A nanobody against a surface-adhesin protein E-like domain

The binder covers a strand near the target's N-terminus and a neighbouring helix. The target is a surface-adhesin protein E-like domain-containing protein from Betaproteobacteria. Nothing here is measured in a lab: every structure and verdict is a computer prediction.

Target: MPTNAPNVVYAIDFDSLERQGDVVRFRDKLTYRVPDRTDSASGRLIKEKHMRRVMQCDRHMQGLLSGALYSDDGHMIEQVSFNAEQLVMSAIPAGSLAEFELNLVCSQPAKATPSANSAQP

Starting nanobody: EVQLQASGGGLVQAGGSLRLSCAASGSSVRMGIVAWYRQSPGKERELVAKSSFGTTDYADSVKGRFTISNDAAKNTVDLQMNSLKPEDTAVYYCNALLVWRDRNSVMAEDVWGQGTQVTVSS

Predicted structure:
Amino acid sequence: MPTNAPNVVYAIDFDSLERQGDVVRFRDKLTYRVPDRTDSASGRLIKEKHMRRVMQCDRHMQGLLSGALYSDDGHMIEQVSFNAEQLVMSAIPAGSLAEFELNLVCSQPAKATPSANSAQP
Amino acid sequence: EVQLQASGGGLVQAGGSLRLSCAASGSSVRMGIVAWYRQSPGKERELVAKSSFGTTDYADSVKGRFTISNDAAKNTVDLQMNSLKPEDTAVYYCNALLVWRDRNSVMAEDVWGQGTQVTVSS
Repeated sequence: MPTNAPNVVYAIDFDSLERQGDVVRFRDKLTYRVPDRTDSASGRLIKEKHMRRVMQCDRHMQGLLSGALYSDDGHMIEQVSFNAEQLVMSAIPAGSLAEFELNLVCSQPAKATPSANSAQP
Repeated sequence: EVQLQASGGGLVQAGGSLRLSCAASGSSVRMGIVAWYRQSPGKERELVAKSSFGTTDYADSVKGRFTISNDAAKNTVDLQMNSLKPEDTAVYYCNALLVWRDRNSVMAEDVWGQGTQVTVSS
């Protein structure tokens, strides 16, 4: 039986989109409309999860560059970042949110800035 | 704010057809990933059909008989069910990733519709 638990809204930040060839980096977040999960270590109610992601458009692979959890009062509960040796790339499942994000970010040009274009040969 | 409304269920004889429809509310809302699930009494909910970016996936038990389609102009996802069998009797649920823009962000929310009963008599 389907339920209305938990209503999660995702936001993909197009201003954060950076492209280098096949690789795209961007930020997204999820917000729980009605938070009901607590972080076991702190006991705080989890409201938002902020991520910076990398995707390989042709290879259909994804990785998490960083993540942070925030409580409903704005307190940062936890933060993690991964360097190149720690980064794990994994396949993007068909029919998943990750595949939706892949198609969305890979179909857009990188953030267009005149200074970035003028720096190219 | 965004909702799905399912319709089209009913009673039909074996061998017959039904078309289920799931409509999204909201004038600026599009459907990204769409799916139909079903649940029979005493059983777990199962995926029936899913449509994502021109790719469709069907449960083996319905391949060749059911067709999922997405009509972006009407903001609906439909399930055409042909050659119905008594074992197709279930409550059918639509699920969709609803998508809209908010300033410089693309927003998405995974939403479930209310179930619609399909009953196939022998």

Numbering runs sequentially along each chain, without an antibody scheme. Swapped residues are the binder's, and their contact partners are the target's. Each mutant is built on and compared with the incumbent, the best design so far.

Problem: In CDR3, Val106 hydrogen-bonds backbone to backbone with target Ile12 and rests against Phe14 and Leu104. Is p.Val106Phe predicted to bind more tightly?

Solution: No, far more weakly. No reliable complex emerges, perhaps because the ring is too bulky here.

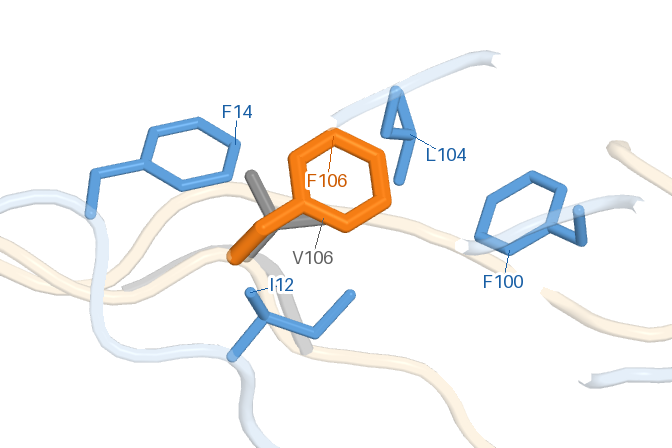
The p.Val106Phe swap (old side chain gray, new orange) beside target Ile12, Phe14, Phe100 and Leu104 (blue). The close-ups each come from a single predicted structure, whose polar contacts are dashed; the text follows the consensus of the predictions, so the two can differ.

Problem: Phe53 in CDR2 touches target Glu99, Phe100 and Asn103, while Glu109 in CDR3 touches Val9 and salt-bridges Arg33. Say what p.Phe53Val/p.Val106Asn/p.Glu109Trp does to the predicted interaction.

Solution: It loosens it greatly, leaving the pose uncertain. Placing a polar group among hydrophobic residues and removing the salt bridge may both hurt.

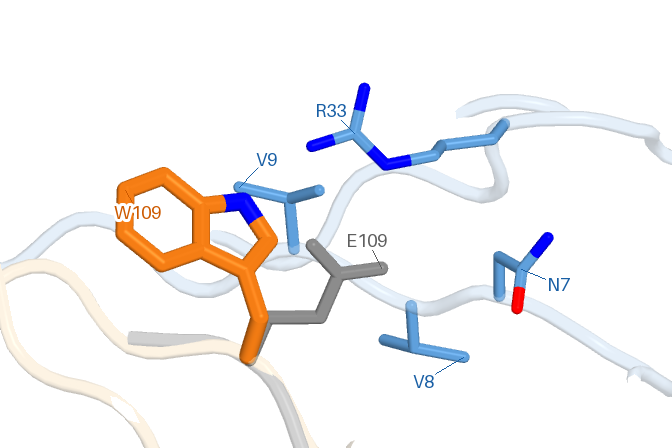
The p.Glu109Trp swap, laid onto the earlier pose, near target Val9 and Arg33.

Problem: Determine whether predicted binding rises after p.Val106Ile, beside target Phe14 and Leu104.

Solution: No, it stays flat. Isoleucine keeps valine's contacts and adds Phe100, so one extra carbon seems to fit without benefit.

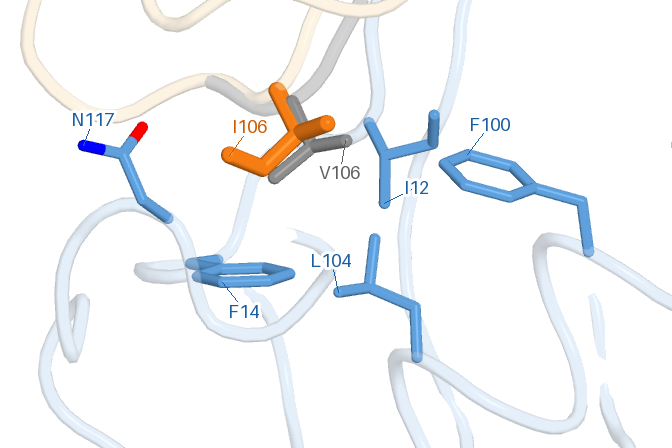
The p.Val106Ile swap among target Ile12, Phe14, Phe100 and Leu104.

Problem: Asn104 in CDR3 hydrogen-bonds to target Asp15 and, through its backbone, to Phe14. Is p.Asn104Lys predicted to be tighter, looser or the same?

Solution: The same. Lysine touches Asp15 but loses both hydrogen bonds and forms no salt bridge.

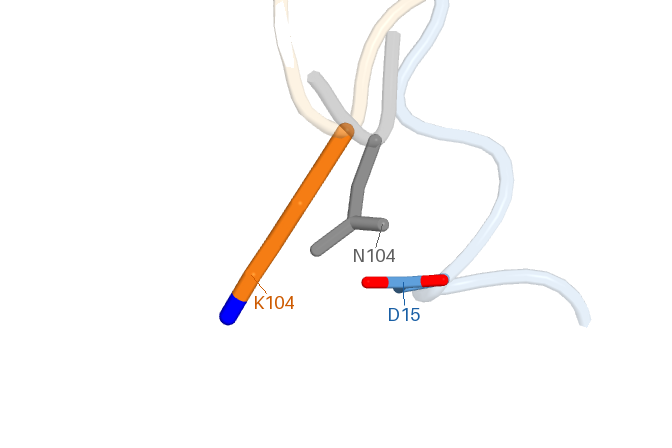
The p.Asn104Lys swap beside target Asp15.

Problem: Ile33 in CDR1 touches target Gly95, Ser96 and Phe100, a ring that binder Phe53 and Val99 also meet. Keep, cut or indifferent on p.Ile33Asn/p.Phe53Tyr/p.Val99Gly?

Solution: Cut; predicted binding worsens sharply, with no trustworthy pose. Stripping hydrophobic cover from Phe100 is a plausible cause.

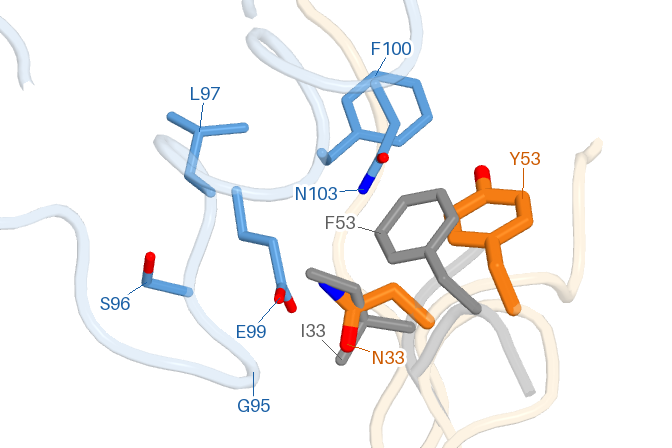
The p.Ile33Asn/p.Phe53Tyr swaps, laid onto the earlier pose, near target Gly95, Ser96, Glu99, Phe100 and Asn103.

Problem: Trp100 in CDR3 lies against target Val9, Phe53 against the helix and Asn104 against Asp15. Is p.Phe53Asn/p.Trp100Tyr/p.Asn104His predicted to bind more tightly?

Solution: No, more weakly. The placement is uncertain, and no single swap can be blamed.

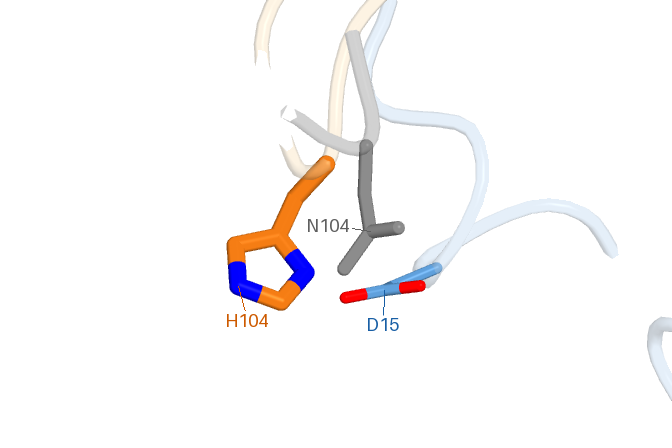
The p.Asn104His swap beside target Asp15.

Problem: Like Val106, Ala108 pairs with the target strand, its backbone bonding to Tyr10. What does p.Val106Ile/p.Ala108Ser do to the predicted interaction?

Solution: It loosens it greatly, and no dependable pose remains. Isoleucine alone is neutral, so suspicion falls on serine's hydroxyl in hydrophobic surroundings.

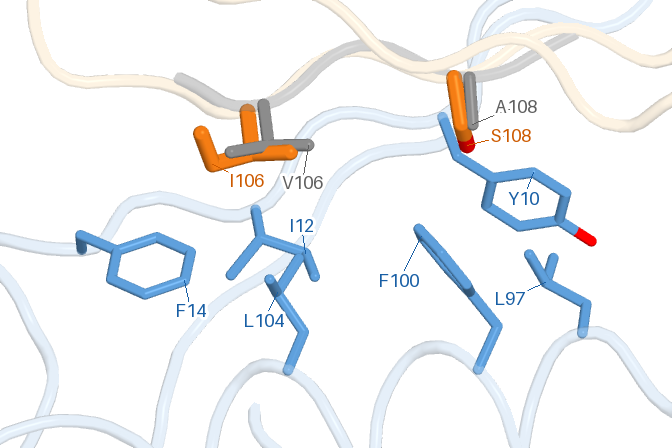
The p.Val106Ile/p.Ala108Ser swaps among target Tyr10, Ile12, Phe14, Leu97, Phe100 and Leu104.

Problem: Does predicted binding rise after p.Phe53Gly/p.Asn104Gly/p.Glu109Gln, which alters the partners of target Phe100, Asp15 and Arg33?

Solution: No, it falls, and the arrangement is unclear. Removing two side chains and a charge may give up too much contact.

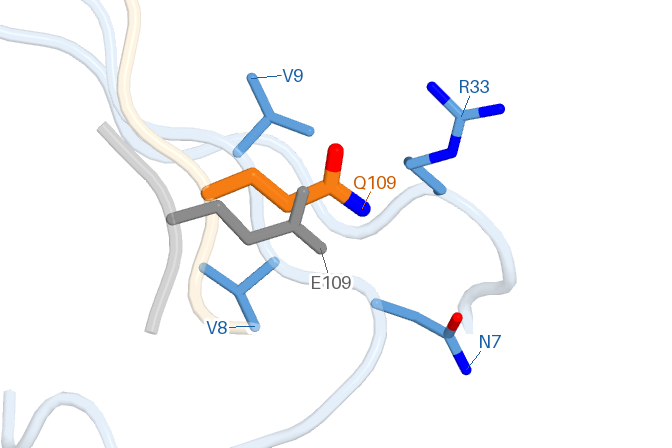
The p.Glu109Gln swap near target Val9 and Arg33.

Problem: Give a verdict on p.Phe53Arg/p.Glu109Tyr, replacing the ring on the target helix and the acid facing Arg33: tighter, looser or the same?

Solution: Much looser, by prediction, with no convincing complex. Tyrosine cannot keep the salt bridge, though the arginine may also matter.

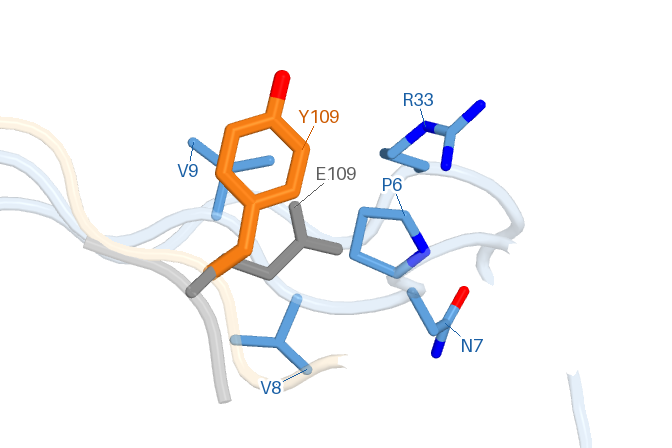
The p.Glu109Tyr swap near target Pro6, Val9 and Arg33.

Problem: In CDR3, Arg101 grazes target Phe14, and Ser105 brushes Ala11, Ile12 and Asp13. What is the call on p.Arg101Phe/p.Ser105Asn?

Solution: Cut; predicted binding is far worse and the pose unresolved. Such light original contacts do not explain the drop.

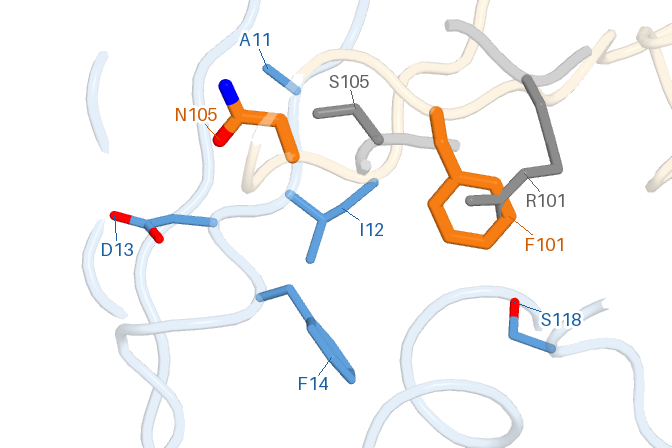
The p.Arg101Phe/p.Ser105Asn swaps near target Ala11, Ile12, Asp13 and Phe14.

Problem: Ala108 bonds to target Tyr10, and Glu109 pairs with Arg33. Is p.Ala108Met/p.Glu109Gln predicted to bind more tightly?

Solution: No, binding is essentially unchanged. Methionine reaches Tyr10, Ile12, Phe100 and Glu101, glutamine bonds to Pro6's backbone, and binder Glu1 takes over Arg33. Losses may offset this, including binder Ser52's hydrogen bond to target Glu99.

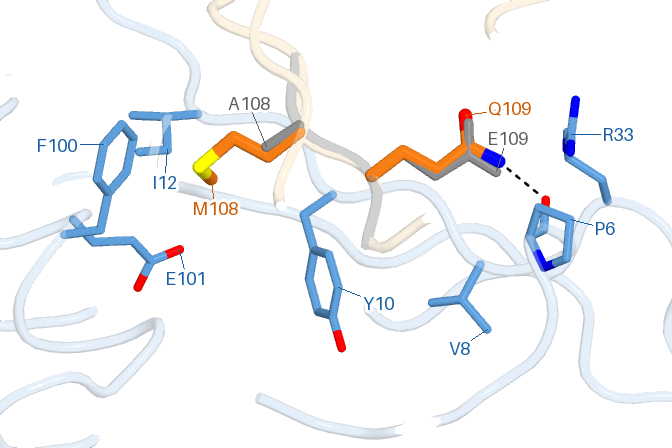
The p.Ala108Met/p.Glu109Gln swaps near target Pro6, Tyr10, Ile12, Arg33, Phe100 and Glu101.

Problem: Binder Leu97 in CDR3 meets target Leu97 and Phe100, while Ser105 and Val106 line the strand. Say what p.Leu97Met/p.Ser105Thr/p.Val106Ile does to the predicted interaction.

Solution: It loosens it greatly, with no credible pose. Since isoleucine is tolerated alone, the other swaps or the combination are probably responsible.

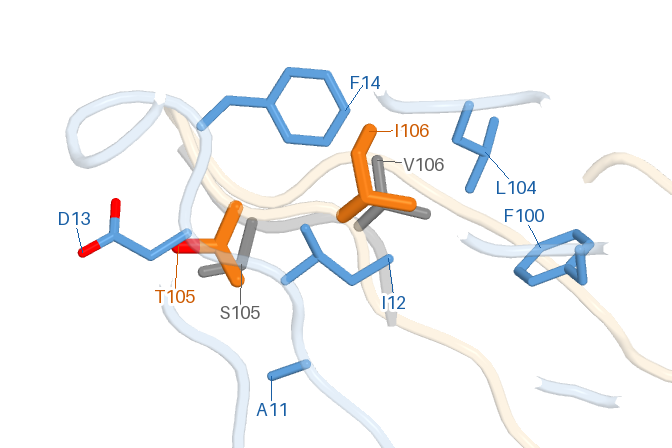
The p.Ser105Thr/p.Val106Ile swaps near target Ala11, Ile12, Asp13, Phe14, Phe100 and Leu104.

Problem: Ser28 in CDR1 has no lasting target contact, and Ala108 has its backbone bond to Tyr10. Determine whether predicted binding rises after p.Ser28Gly/p.Ala108Ile.

Solution: Yes, it rises, and this mutant becomes the incumbent. Isoleucine keeps the bond and reaches target Leu97 and Phe100, although binder Ser52 loses Glu99 and Val106 loses Leu104. Hydrophobic filling may help, but the glycine, still out of contact, could contribute.

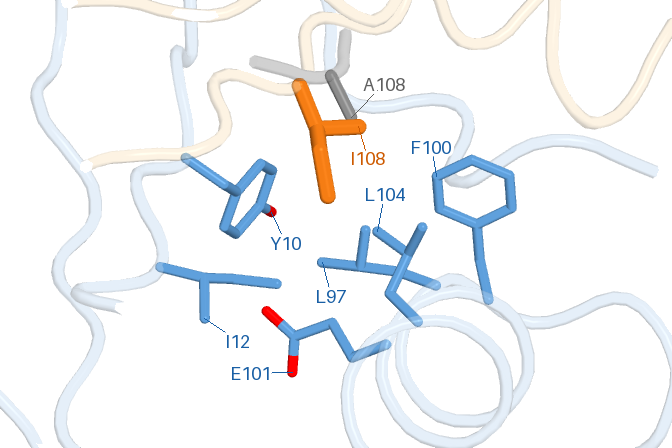
The p.Ala108Ile swap among target Tyr10, Ile12, Leu97, Phe100 and Leu104.

Problem: Ser105 only skims target Ala11, Ile12 and Asp13. Is p.Ser105Tyr predicted to be tighter, looser or the same?

Solution: Tighter, so it is carried forward. The ring lies against all three plus Lys29, probably burying more surface. Binder Asn104 shifts its hydrogen bond from Asp15 to Asp13.

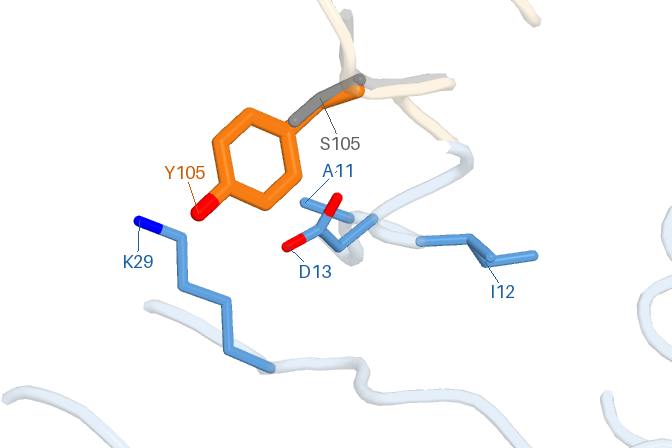
The p.Ser105Tyr swap beside target Ala11, Ile12, Asp13 and Lys29.

Problem: Ile33 now touches only target Phe100, and Ile108 meets Leu97, Phe100 and Leu104. Keep, cut or indifferent on p.Ile33Leu/p.Ile108Met?

Solution: Indifferent; predicted binding is flat and the incumbent stays. Leucine retains Phe100, while methionine trades the two target leucines for Tyr10, Ile12 and Glu101, apparently an even exchange.

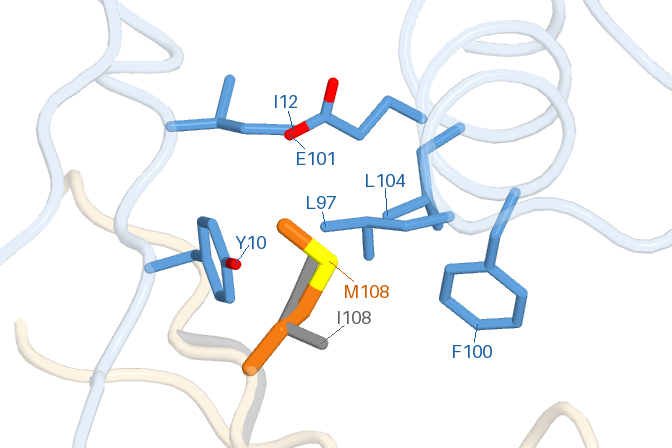
The p.Ile108Met swap among target Tyr10, Ile12, Leu97, Phe100, Glu101 and Leu104.

Problem: Ile33 rests on target Phe100, while Asn104 bonds to Asp13 and Phe14 and touches Asp15. Is p.Ile33Asn/p.Asn104Arg predicted to bind more tightly?

Solution: Yes, and both swaps stay. Asparagine still touches Phe100. Unlike the earlier lysine, arginine keeps the Phe14 backbone bond and salt-bridges Asp13. That may outweigh the nearby positive charge of target Arg27, though neither swap is tested alone.

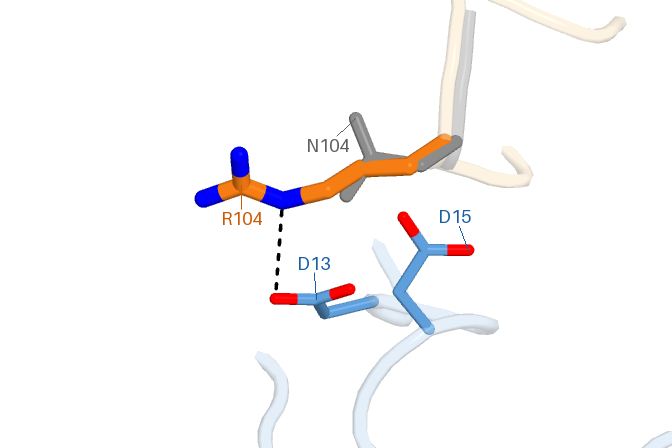
The p.Asn104Arg swap beside target Asp13 and Asp15.

Problem: Phe53 touches target Phe100 and Asn103. In CDR3, Asp102 has no steady partner and Asp110 grazes Pro6. What does p.Phe53Asn/p.Asp102Arg/p.Asp110Glu do to the predicted interaction?

Solution: It tightens it, giving a new incumbent. Asn53 touches Glu99 and hydrogen-bonds to Asn103, and binder Asn33 leaves Phe100 for Gly95's backbone. The other swaps add no contacts. These polar bonds may help, but Asn53 also appears in an earlier, weaker mutant, so context seems to matter.

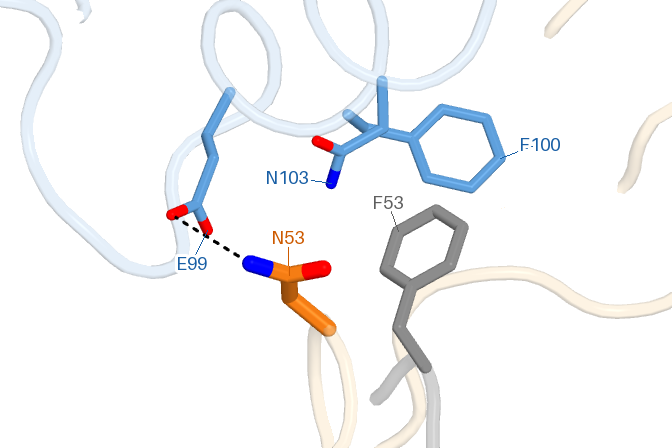
The p.Phe53Asn swap beside target Glu99, Phe100 and Asn103.

Problem: Arg30 in CDR1 brushes target Phe100 and Leu104, and Tyr105 covers Ala11, Asp13 and Lys29. Does predicted binding rise after p.Arg30Trp/p.Tyr105Arg?

Solution: No, it falls. Tryptophan finds no steady partner, Arg105 sits near the like-charged Lys29, and binder Arg104's salt bridge moves from Asp13 to Asp15. Repulsion and the missing ring are plausible causes.

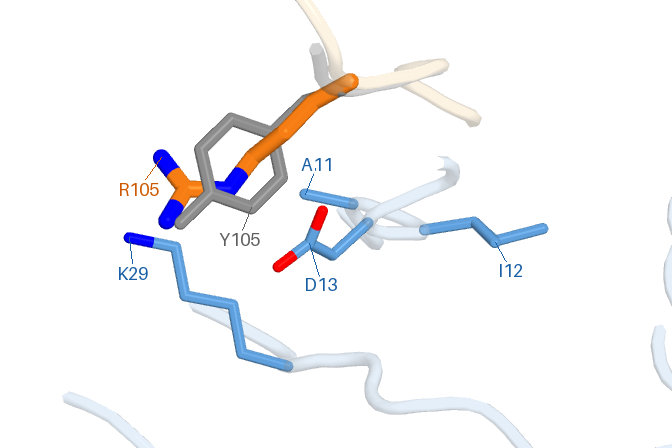
The p.Tyr105Arg swap beside target Ala11, Ile12, Asp13 and Lys29.

The best design is p.Ser28Gly/p.Ile33Asn/p.Phe53Asn/p.Asp102Arg/p.Asn104Arg/p.Ser105Tyr/p.Ala108Ile/p.Asp110Glu, predicted to bind far better than the start, with a confidently modelled interface.

Final sequence: EVQLQASGGGLVQAGGSLRLSCAASGSGVRMGNVAWYRQSPGKERELVAKSSNGTTDYADSVKGRFTISNDAAKNTVDLQMNSLKPEDTAVYYCNALLVWRRRRYVMIEEVWGQGTQVTVSS

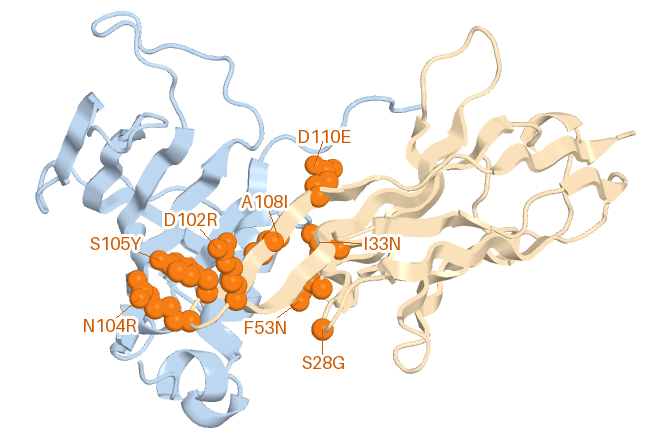
The final complex, with the target pale blue, the binder pale orange and changed side chains as orange spheres.

The predictions favor a CDR3 that pairs with the target strand, through backbone bonds from binder positions 104, 106 and 108 to Phe14, Ile12 and Tyr10. They favor valine or isoleucine at 106, a larger aliphatic side chain at 108 and tyrosine at 105, the only isolated gain. Binder Leu97 and Val99 cover target Phe100, Trp100 covers Val9, and framework residues hold Met1 and Pro2. Around this core, the preferred combination has Arg104 facing Asp13, Glu109 facing Arg33, and asparagines at 33 and 53 bonding to Gly95 and Asn103.

The predictions disfavor phenylalanine at 106. Less certainly, since these come from combined swaps, they also disfavor small polar residues at 106 or 108, glycine at 99, aromatics at 109 and a positive charge at 105 beside target Lys29.